The target is the chaperone NapD from Vibrionaceae.

Target sequence: MSEFHVCSLIVYVVAEQLESIKKTIESLPGAEVPIFGESGKLVVVLEGEQKNDIVGRFDYIKQLPGVLDTTLVYHQMEEQSELKEA

Starting nanobody, numbered sequentially along the chain: EVQLVESGGGLVQPGRSLTLSCAASGFTSSIILYGWYRQAPGKQRELVAAIRSRRTRYADSVKGRFTISRDNAKNSIYLQMNSLRPEDTALYYCAAEEFADDTLSLYWGQGTQVTVSS

The predicted pose of the binder on its target:
Amino acid sequence: MSEFHVCSLIVYVVAEQLESIKKTIESLPGAEVPIFGESGKLVVVLEGEQKNDIVGRFDYIKQLPGVLDTTLVYHQMEEQSELKEA
Amino acid sequence: EVQLVESGGGLVQPGRSLTLSCAASGFTSSIILYGWYRQAPGKQRELVAAIRSRRTRYADSVKGRFTISRDNAKNSIYLQMNSLRPEDTALYYCAAEEFADDTLSLYWGQGTQVTVSS
């Protein structure tokens, strides 16, 4: 089944390694870095045809030397009106 | 307050076209992406189309039939849906992701129903 999945994450890196890490991330299939700054933060968008492709690329990025932390924003929508505090 | 308001859904016959609109307001910073998602009864929600700056991406099931576009002057995103099929029947949601103050926030509209039936 051909699907289209997207997630975004903030990648926190050693500032001196930002350009190297950015280049590595941009070489991944379906990865883009729309925002980055000298504070050592990169906004990364991951796309793929399968959810497992996204997870795999996220795990790879998380393990790169110089990556200090990641914050994942998965683009998932549930029945939020029924799941909200009510 | 950030708002996304979809419109343009309806009941149409197979082979016809519809244009969905999403009016965005209340954003204060960079929008990383806009997307259209859909959820059919009994199925999982799926991403249909996404636009970042000037780059677009589409699910294989709609490639060549749907076109996402953006009007920066109106802060609006569109989904042109051509050659509609019964399997395109779903609730369509606009989504936008904002990066502000070192935080990513994802916003959703309430959805607009598209029904393709003879």

All structures and effects of substitutions described here are computed predictions, not measurements.

## Mutant 1

What does R55K+E97V do to the starting nanobody?

Prediction: Binding is about unchanged. In the binder's CDR2, Arg55 pairs with target Glu32, whereas Lys55 pairs with Glu47. In CDR3, Val97 loses the glutamate's hydrogen bonds to target Ser8 and His75 but still touches His75. A new bond from binder Tyr37 to the His75 backbone may compensate. The starting design remains the parent, which is replaced only when a mutant scores above it.

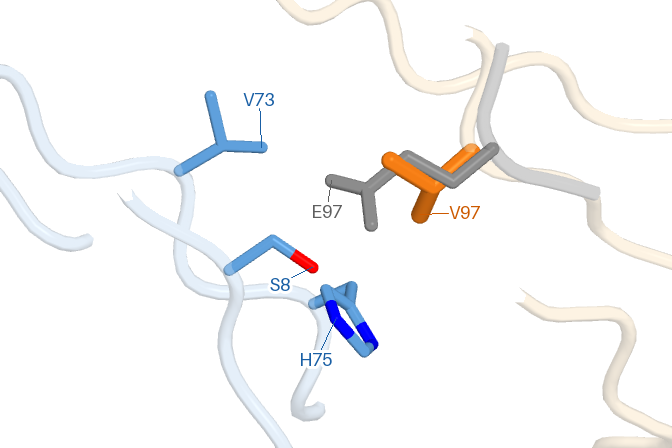
E97V beside target Ser8, Val73 and His75, with the old side chain gray, the new one orange and target residues blue. In every panel, a dashed line is a polar contact in that particular model; the discussion ignores those that don't recur across predictions.

## Mutant 2

How does L33P+F99Y fare?

Prediction: Affinity falls. In the parent, Leu33 of CDR1 only grazes the target, while Phe99 rests on a hydrophobic patch of target Ile10, Ile35 and Val43. The mutant cannot be placed reliably. Proline may distort CDR1, but its effect cannot be separated from the tyrosine's.

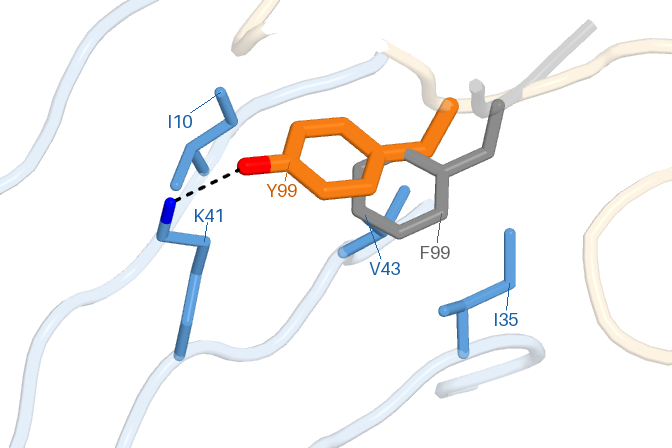
F99Y beside target Ile10, Ile35, Lys41 and Val43.

## Mutant 3

What follows from L33I+E97V?

Prediction: The mutant scores about level with the parent. Binder Ile33 sits more firmly against target Val45, while Val97 gives up the hydrogen bonds to target Ser8 and His75. A gain and a loss may cancel.

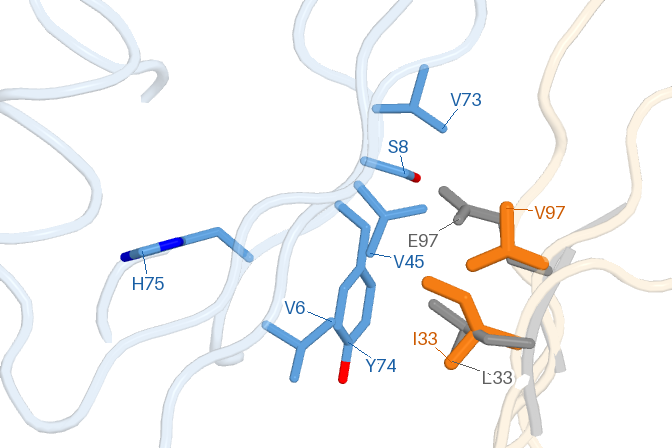
L33I+E97V near target Val6, Ser8, Val45 and His75.

## Mutant 4

What happens with S30W+D102Y?

Prediction: Binding is reduced. The parent's Ser30 touches target Ile35, and its Asp102 forms a salt bridge with target Lys41. No dependable complex emerges, so crowding by tryptophan and loss of the charge pair are only possible causes.

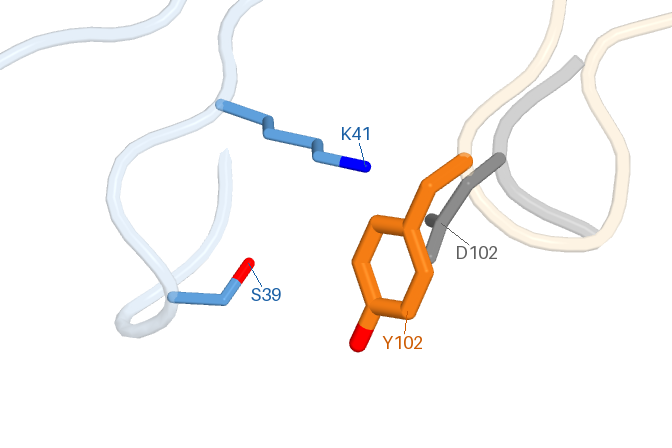
D102Y beside target Ser39 and Lys41.

## Mutant 5

Where does F99L+T103N land?

Prediction: It scores below the parent, with its position on the target uncertain. Leucine may cover target Ile10, Ile35 and Val43 less fully than the Phe99 ring. Binder Thr103 only brushes Ile10, though replacing it could alter the loop.

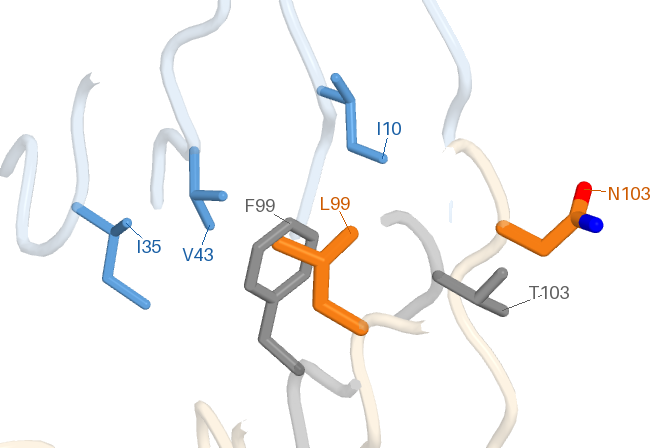
F99L+T103N near target Ile10, Ile35 and Val43.

## Mutant 6

How does the interface respond to R52K+E97T?

Prediction: Affinity holds roughly steady. Like the arginine, binder Lys52 touches target Val45 and forms salt bridges with Glu32 and Glu47, which plausibly explains the tie. Binder Thr97 keeps a hydrogen bond to target His75 but loses the one to Ser8.

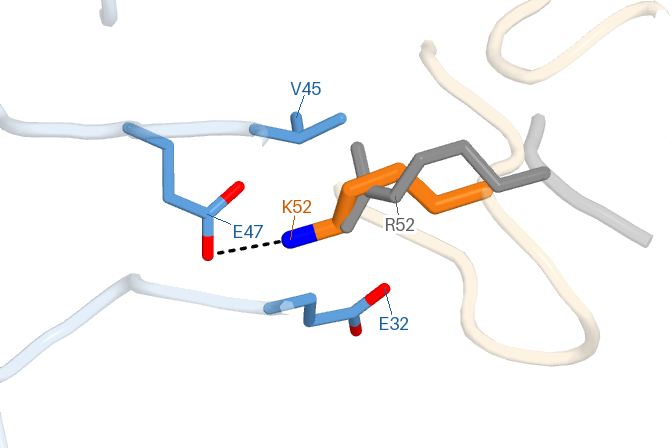
R52K beside target Glu32, Val45 and Glu47.

## Mutant 7

What comes of R52H+F99Y?

Prediction: Binding is improved, and this mutant becomes the parent. Binder His52 trades two salt bridges for a hydrogen bond to target Glu47 and stays against Val45. Binder Tyr99 covers the same hydrophobic patch as phenylalanine, and the nanobody shifts on the target. These contacts do not readily explain the gain or show which substitution supplies it.

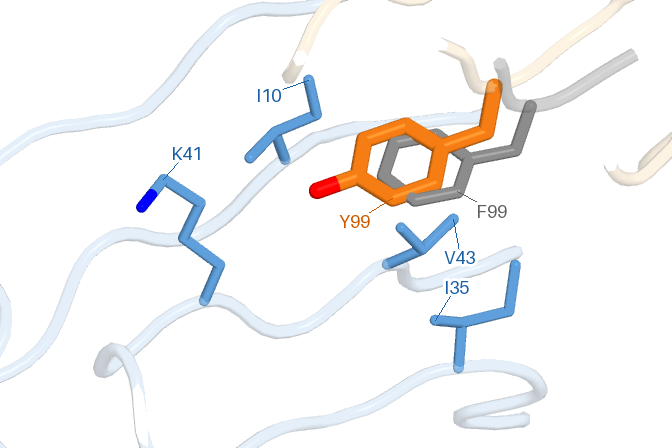
F99Y among target Ile10, Ile35, Lys41 and Val43.

## Mutant 8

What is the effect of R55K+L106A?

Prediction: Affinity falls, and no reliable binding mode is found. The parent's Arg55 pairs with target Glu32, and its Leu106 leans on target His75. Alanine may be too short to keep that contact, though the lysine could also contribute.

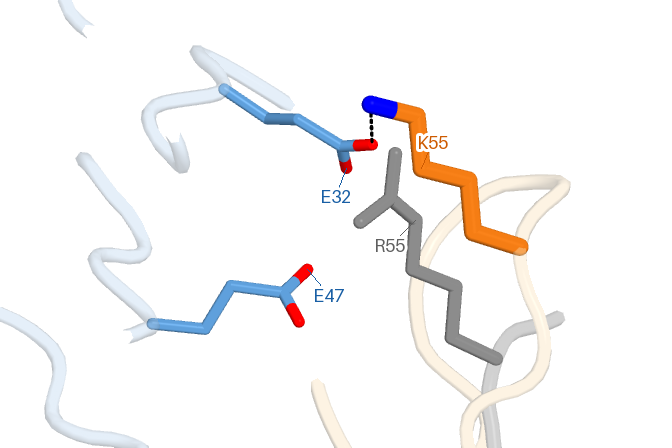
R55K beside target Glu32 and Glu47.

## Mutant 9

How does L33I+R54G compare with the parent?

Prediction: Binding is essentially unchanged. Binder Ile33 keeps the leucine's contact with target His75 and adds Val45, without evident benefit. Neither arginine nor glycine at binder position 54 engages the target consistently.

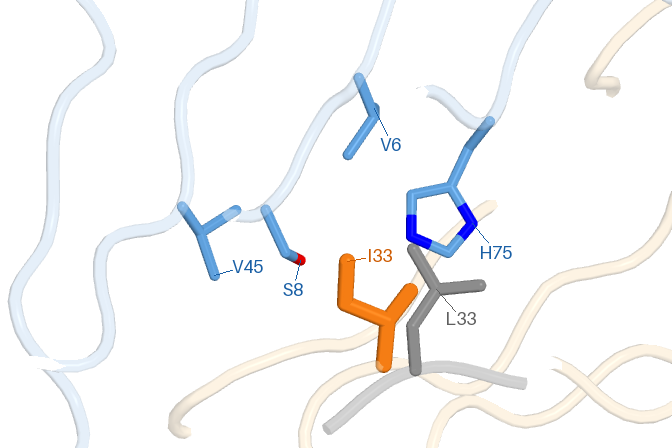
L33I near target Val6, Ser8, Val45 and His75.

## Mutant 10

What about L33I+H52L?

Prediction: Affinity rises sharply, and both substitutions are carried forward. Binder Leu52 loses the histidine's hydrogen bond but lies against target Glu32, Val45 and Glu47, and binder Ile33 again reaches Val45. The nanobody repositions, bringing its Leu47 to target Val6 and its Ser53 to target Pro34, with a backbone hydrogen bond to Glu32.

Leucine plausibly suits a surface made of valine and the carbon stems of two glutamates. Because L33I made little difference alongside R54G, H52L is the likelier driver, although the two may cooperate.

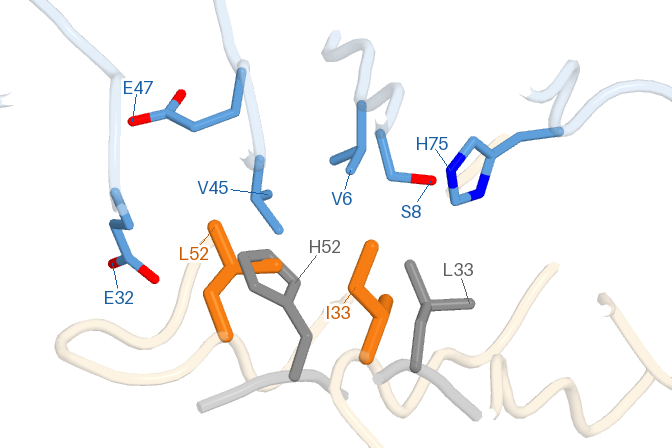
L33I+H52L near target Val6, Glu32, Val45, Glu47 and His75.

## Mutant 11

What results from R55K+E97D?

Prediction: The mutant scores above the parent and replaces it. Binder Arg55 touched target Gly30, Glu32 and Glu47, whereas Lys55 pairs with Glu47 alone. The shorter Asp97 keeps its hydrogen bond to target Ser8 and releases His75. Elsewhere, binder Ile33 meets target Val6, binder Ala59 meets target Phe4, and binder Asp60 no longer sits near the like charge of target Glu49. These indirect changes may account for the gain.

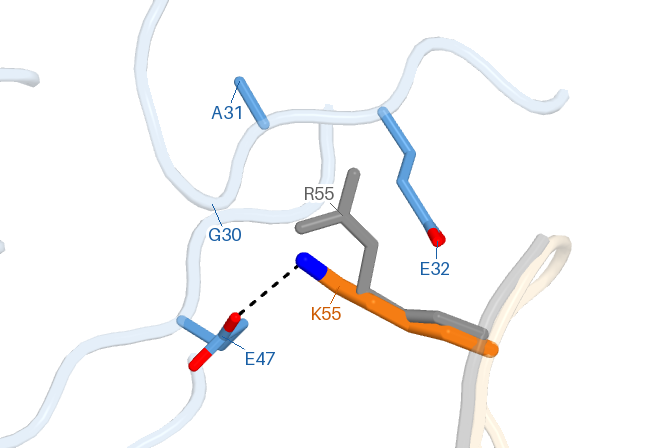
R55K beside target Gly30, Ala31, Glu32 and Glu47.

## Mutant 12

How does R54E+D97L turn out?

Prediction: Binding is greatly reduced. Binder Arg54 now touches target Glu32 in the parent and makes a backbone hydrogen bond with it. Glutamate loses both, perhaps through charge repulsion. Binder Leu97 touches target His75 but cannot hydrogen-bond to Ser8. Either loss could matter.

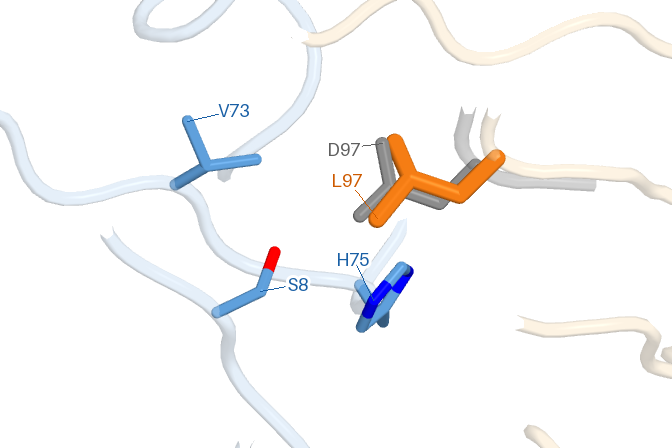
D97L beside target Ser8, Val73 and His75.

## Mutant 13

What does L104F+L106R bring?

Prediction: Affinity falls steeply, leaving no trustworthy model of the complex. The parent's Leu104 nestles against target Ser8, Leu9, Ile10 and Val73, where a rigid ring may not fit. Its Leu106 has no consistent contact by now, but an added charge there could still interfere.

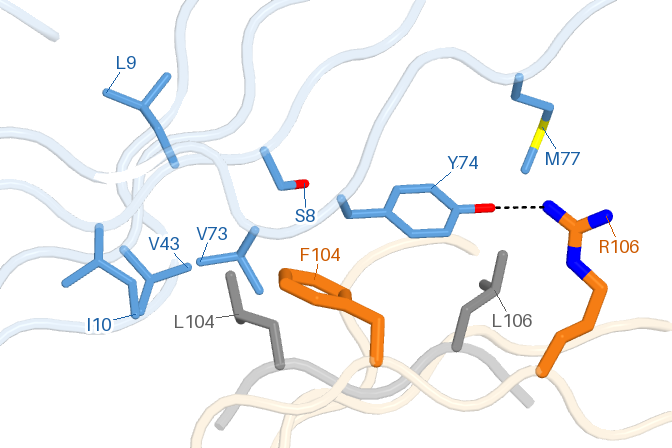
L104F+L106R near target Ser8, Leu9, Ile10, Val73 and Met77.

## Mutant 14

Where does R57Y+D102W stand?

Prediction: It scores far below the parent and cannot be positioned with confidence. Binder Arg57 lay against target Phe4 and paired with Glu47, while binder Asp102 paired with target Lys41. Neutral aromatic side chains can form neither salt bridge, a likely source of the drop.

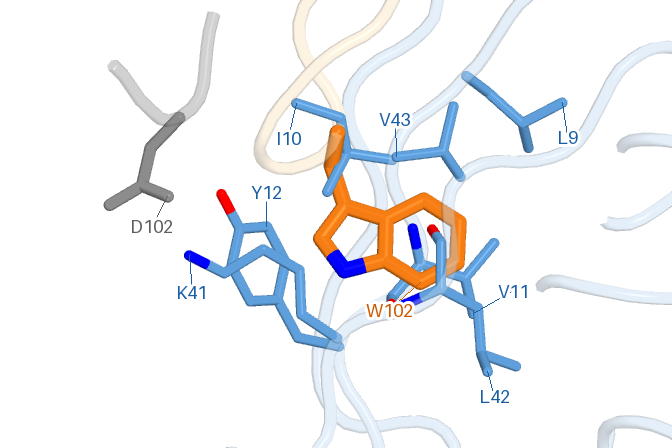
D102W, laid onto the parent's pose, near target Ile10, Tyr12, Lys41 and Val43.

## Mutant 15

What changes with I32D+Y99F?

Prediction: Binding is strongly reduced, and the mutant's placement is unresolved. Binder Ile32 sat on target Pro34, Ile35 and Val43, a nonpolar surface where burying aspartate should be costly. Removing the hydroxyl of binder Tyr99 may also play a part.

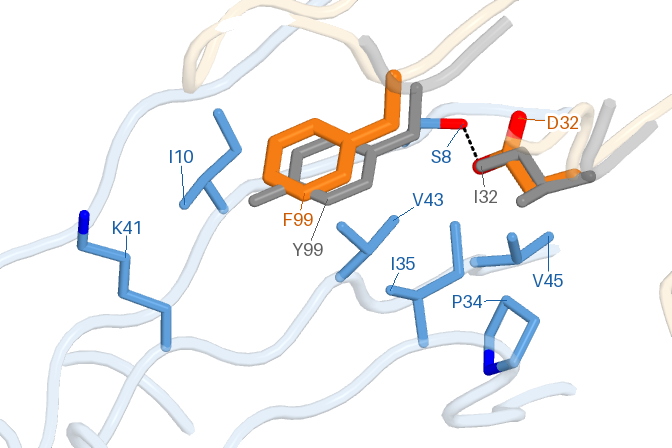
I32D+Y99F near target Ile10, Pro34, Ile35 and Val43.

## Mutant 16

How does I33D+L104M perform?

Prediction: Affinity falls a long way, with no convincing bound arrangement. Binder Ile33 touched target Val6 and Val45, which offer no partner for a charge. Methionine at binder position 104 stays hydrophobic but may fit target Ile10 and Val73 less neatly.

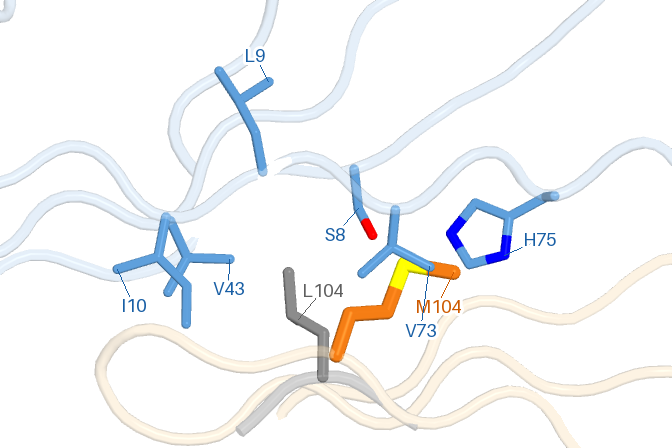
L104M, laid onto the parent's pose, near target Ser8, Leu9, Ile10 and Val73.

## Mutant 17

What is the outcome of L52R+K55G?

Prediction: The mutant scores below the parent. Binder Arg52 gains a salt bridge to target Glu47 but loses the leucine's contact with Val45, while Gly55 gives up the lysine's bridge to Glu47. In effect the charge pair moves and a hydrophobic contact disappears, which may explain the decline.

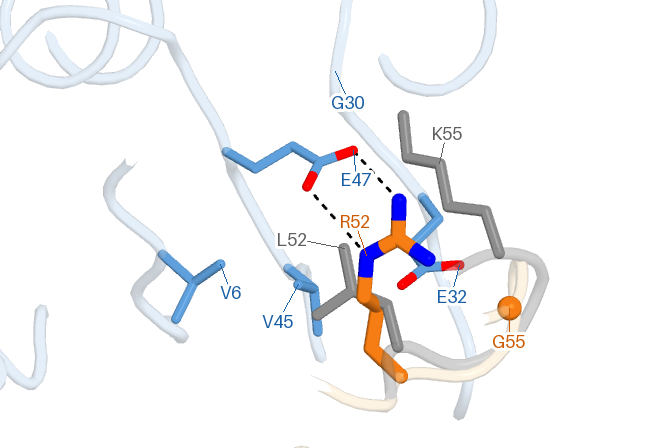
L52R+K55G near target Glu32, Val45 and Glu47.

## Mutant 18

And what of L52K+K55Y?

Prediction: Binding is much reduced, and the new contacts are too uncertain to read. Lysine puts a charge where binder Leu52 met target Val45, and tyrosine cannot keep the salt bridge from binder position 55 to target Glu47. Both may cost something.

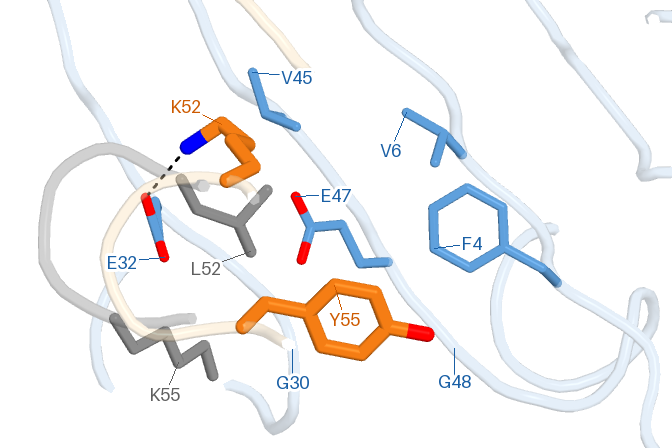
L52K+K55Y near target Phe4, Glu32, Val45 and Glu47.

## Mutant 19

What does D97L+L106Y do?

Prediction: Affinity falls. Binder Tyr106 finds a new contact with target Val73, but Leu97 loses the hydrogen bond to target Ser8. Binder Ile33 and Leu52 also slip away from target Val6 and Val45, respectively, and these losses seem to outweigh the addition.

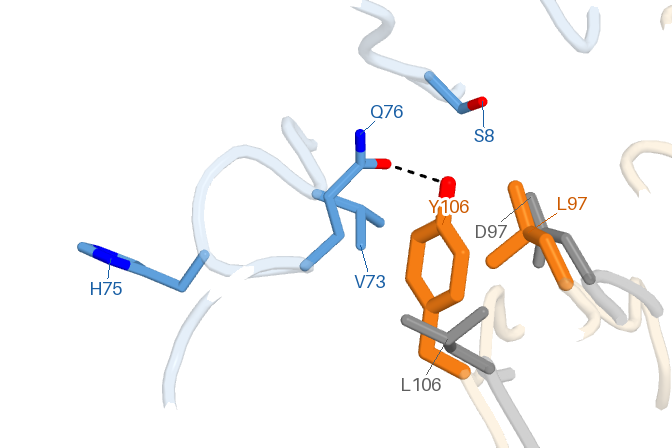
D97L+L106Y near target Ser8, Val73, His75 and Gln76.

## What NapD wants from a binder

The best design is mutant 11, which carries L33I+R52L+R55K+E97D+F99Y. Its predicted binding is far better than that of the start, and its interface is modelled with moderate confidence.

Final sequence: EVQLVESGGGLVQPGRSLTLSCAASGFTSSIIIYGWYRQAPGKQRELVAAILSRKTRYADSVKGRFTISRDNAKNSIYLQMNSLRPEDTALYYCAADEYADDTLSLYWGQGTQVTVSS

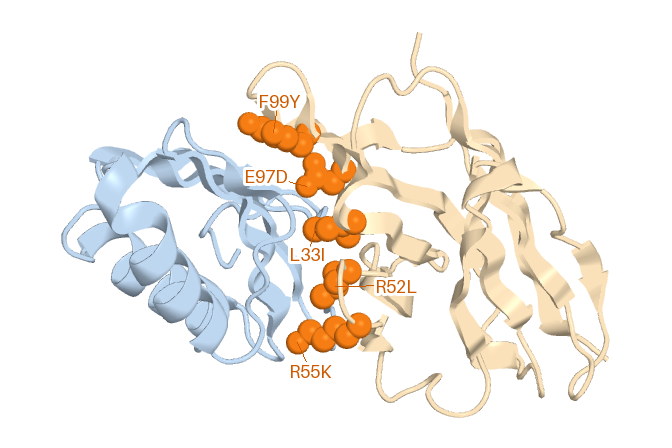
The final complex, with the target pale blue, the binder pale orange and side chains that differ from the start as orange spheres.

The predictions favor hydrophobic cover for NapD's exposed strands. Binder Ile32 and Tyr99 share target Ile35 and Val43, binder Leu104 covers target Ile10 and Val73, and binder Ile33 and Leu52 meet at target Val45. Framework Leu47 extends this cover to target Phe4 and Val6.

Around that core, they favor matched polar partners: positive Lys55 and Arg57 for target Glu47, negative Asp102 for target Lys41, Asp97 as a hydrogen-bond acceptor for target Ser8, and backbone hydrogen bonds between CDR2 and target Glu32.

Since substitutions always come in pairs here, advice on single positions is an inference. The predictions argue against aspartate at binder positions 32 and 33, aromatic replacements for the salt-bridging residues, and exchanging Leu104. They also prefer leucine to a positive charge at binder position 52, even with two target glutamates beside it.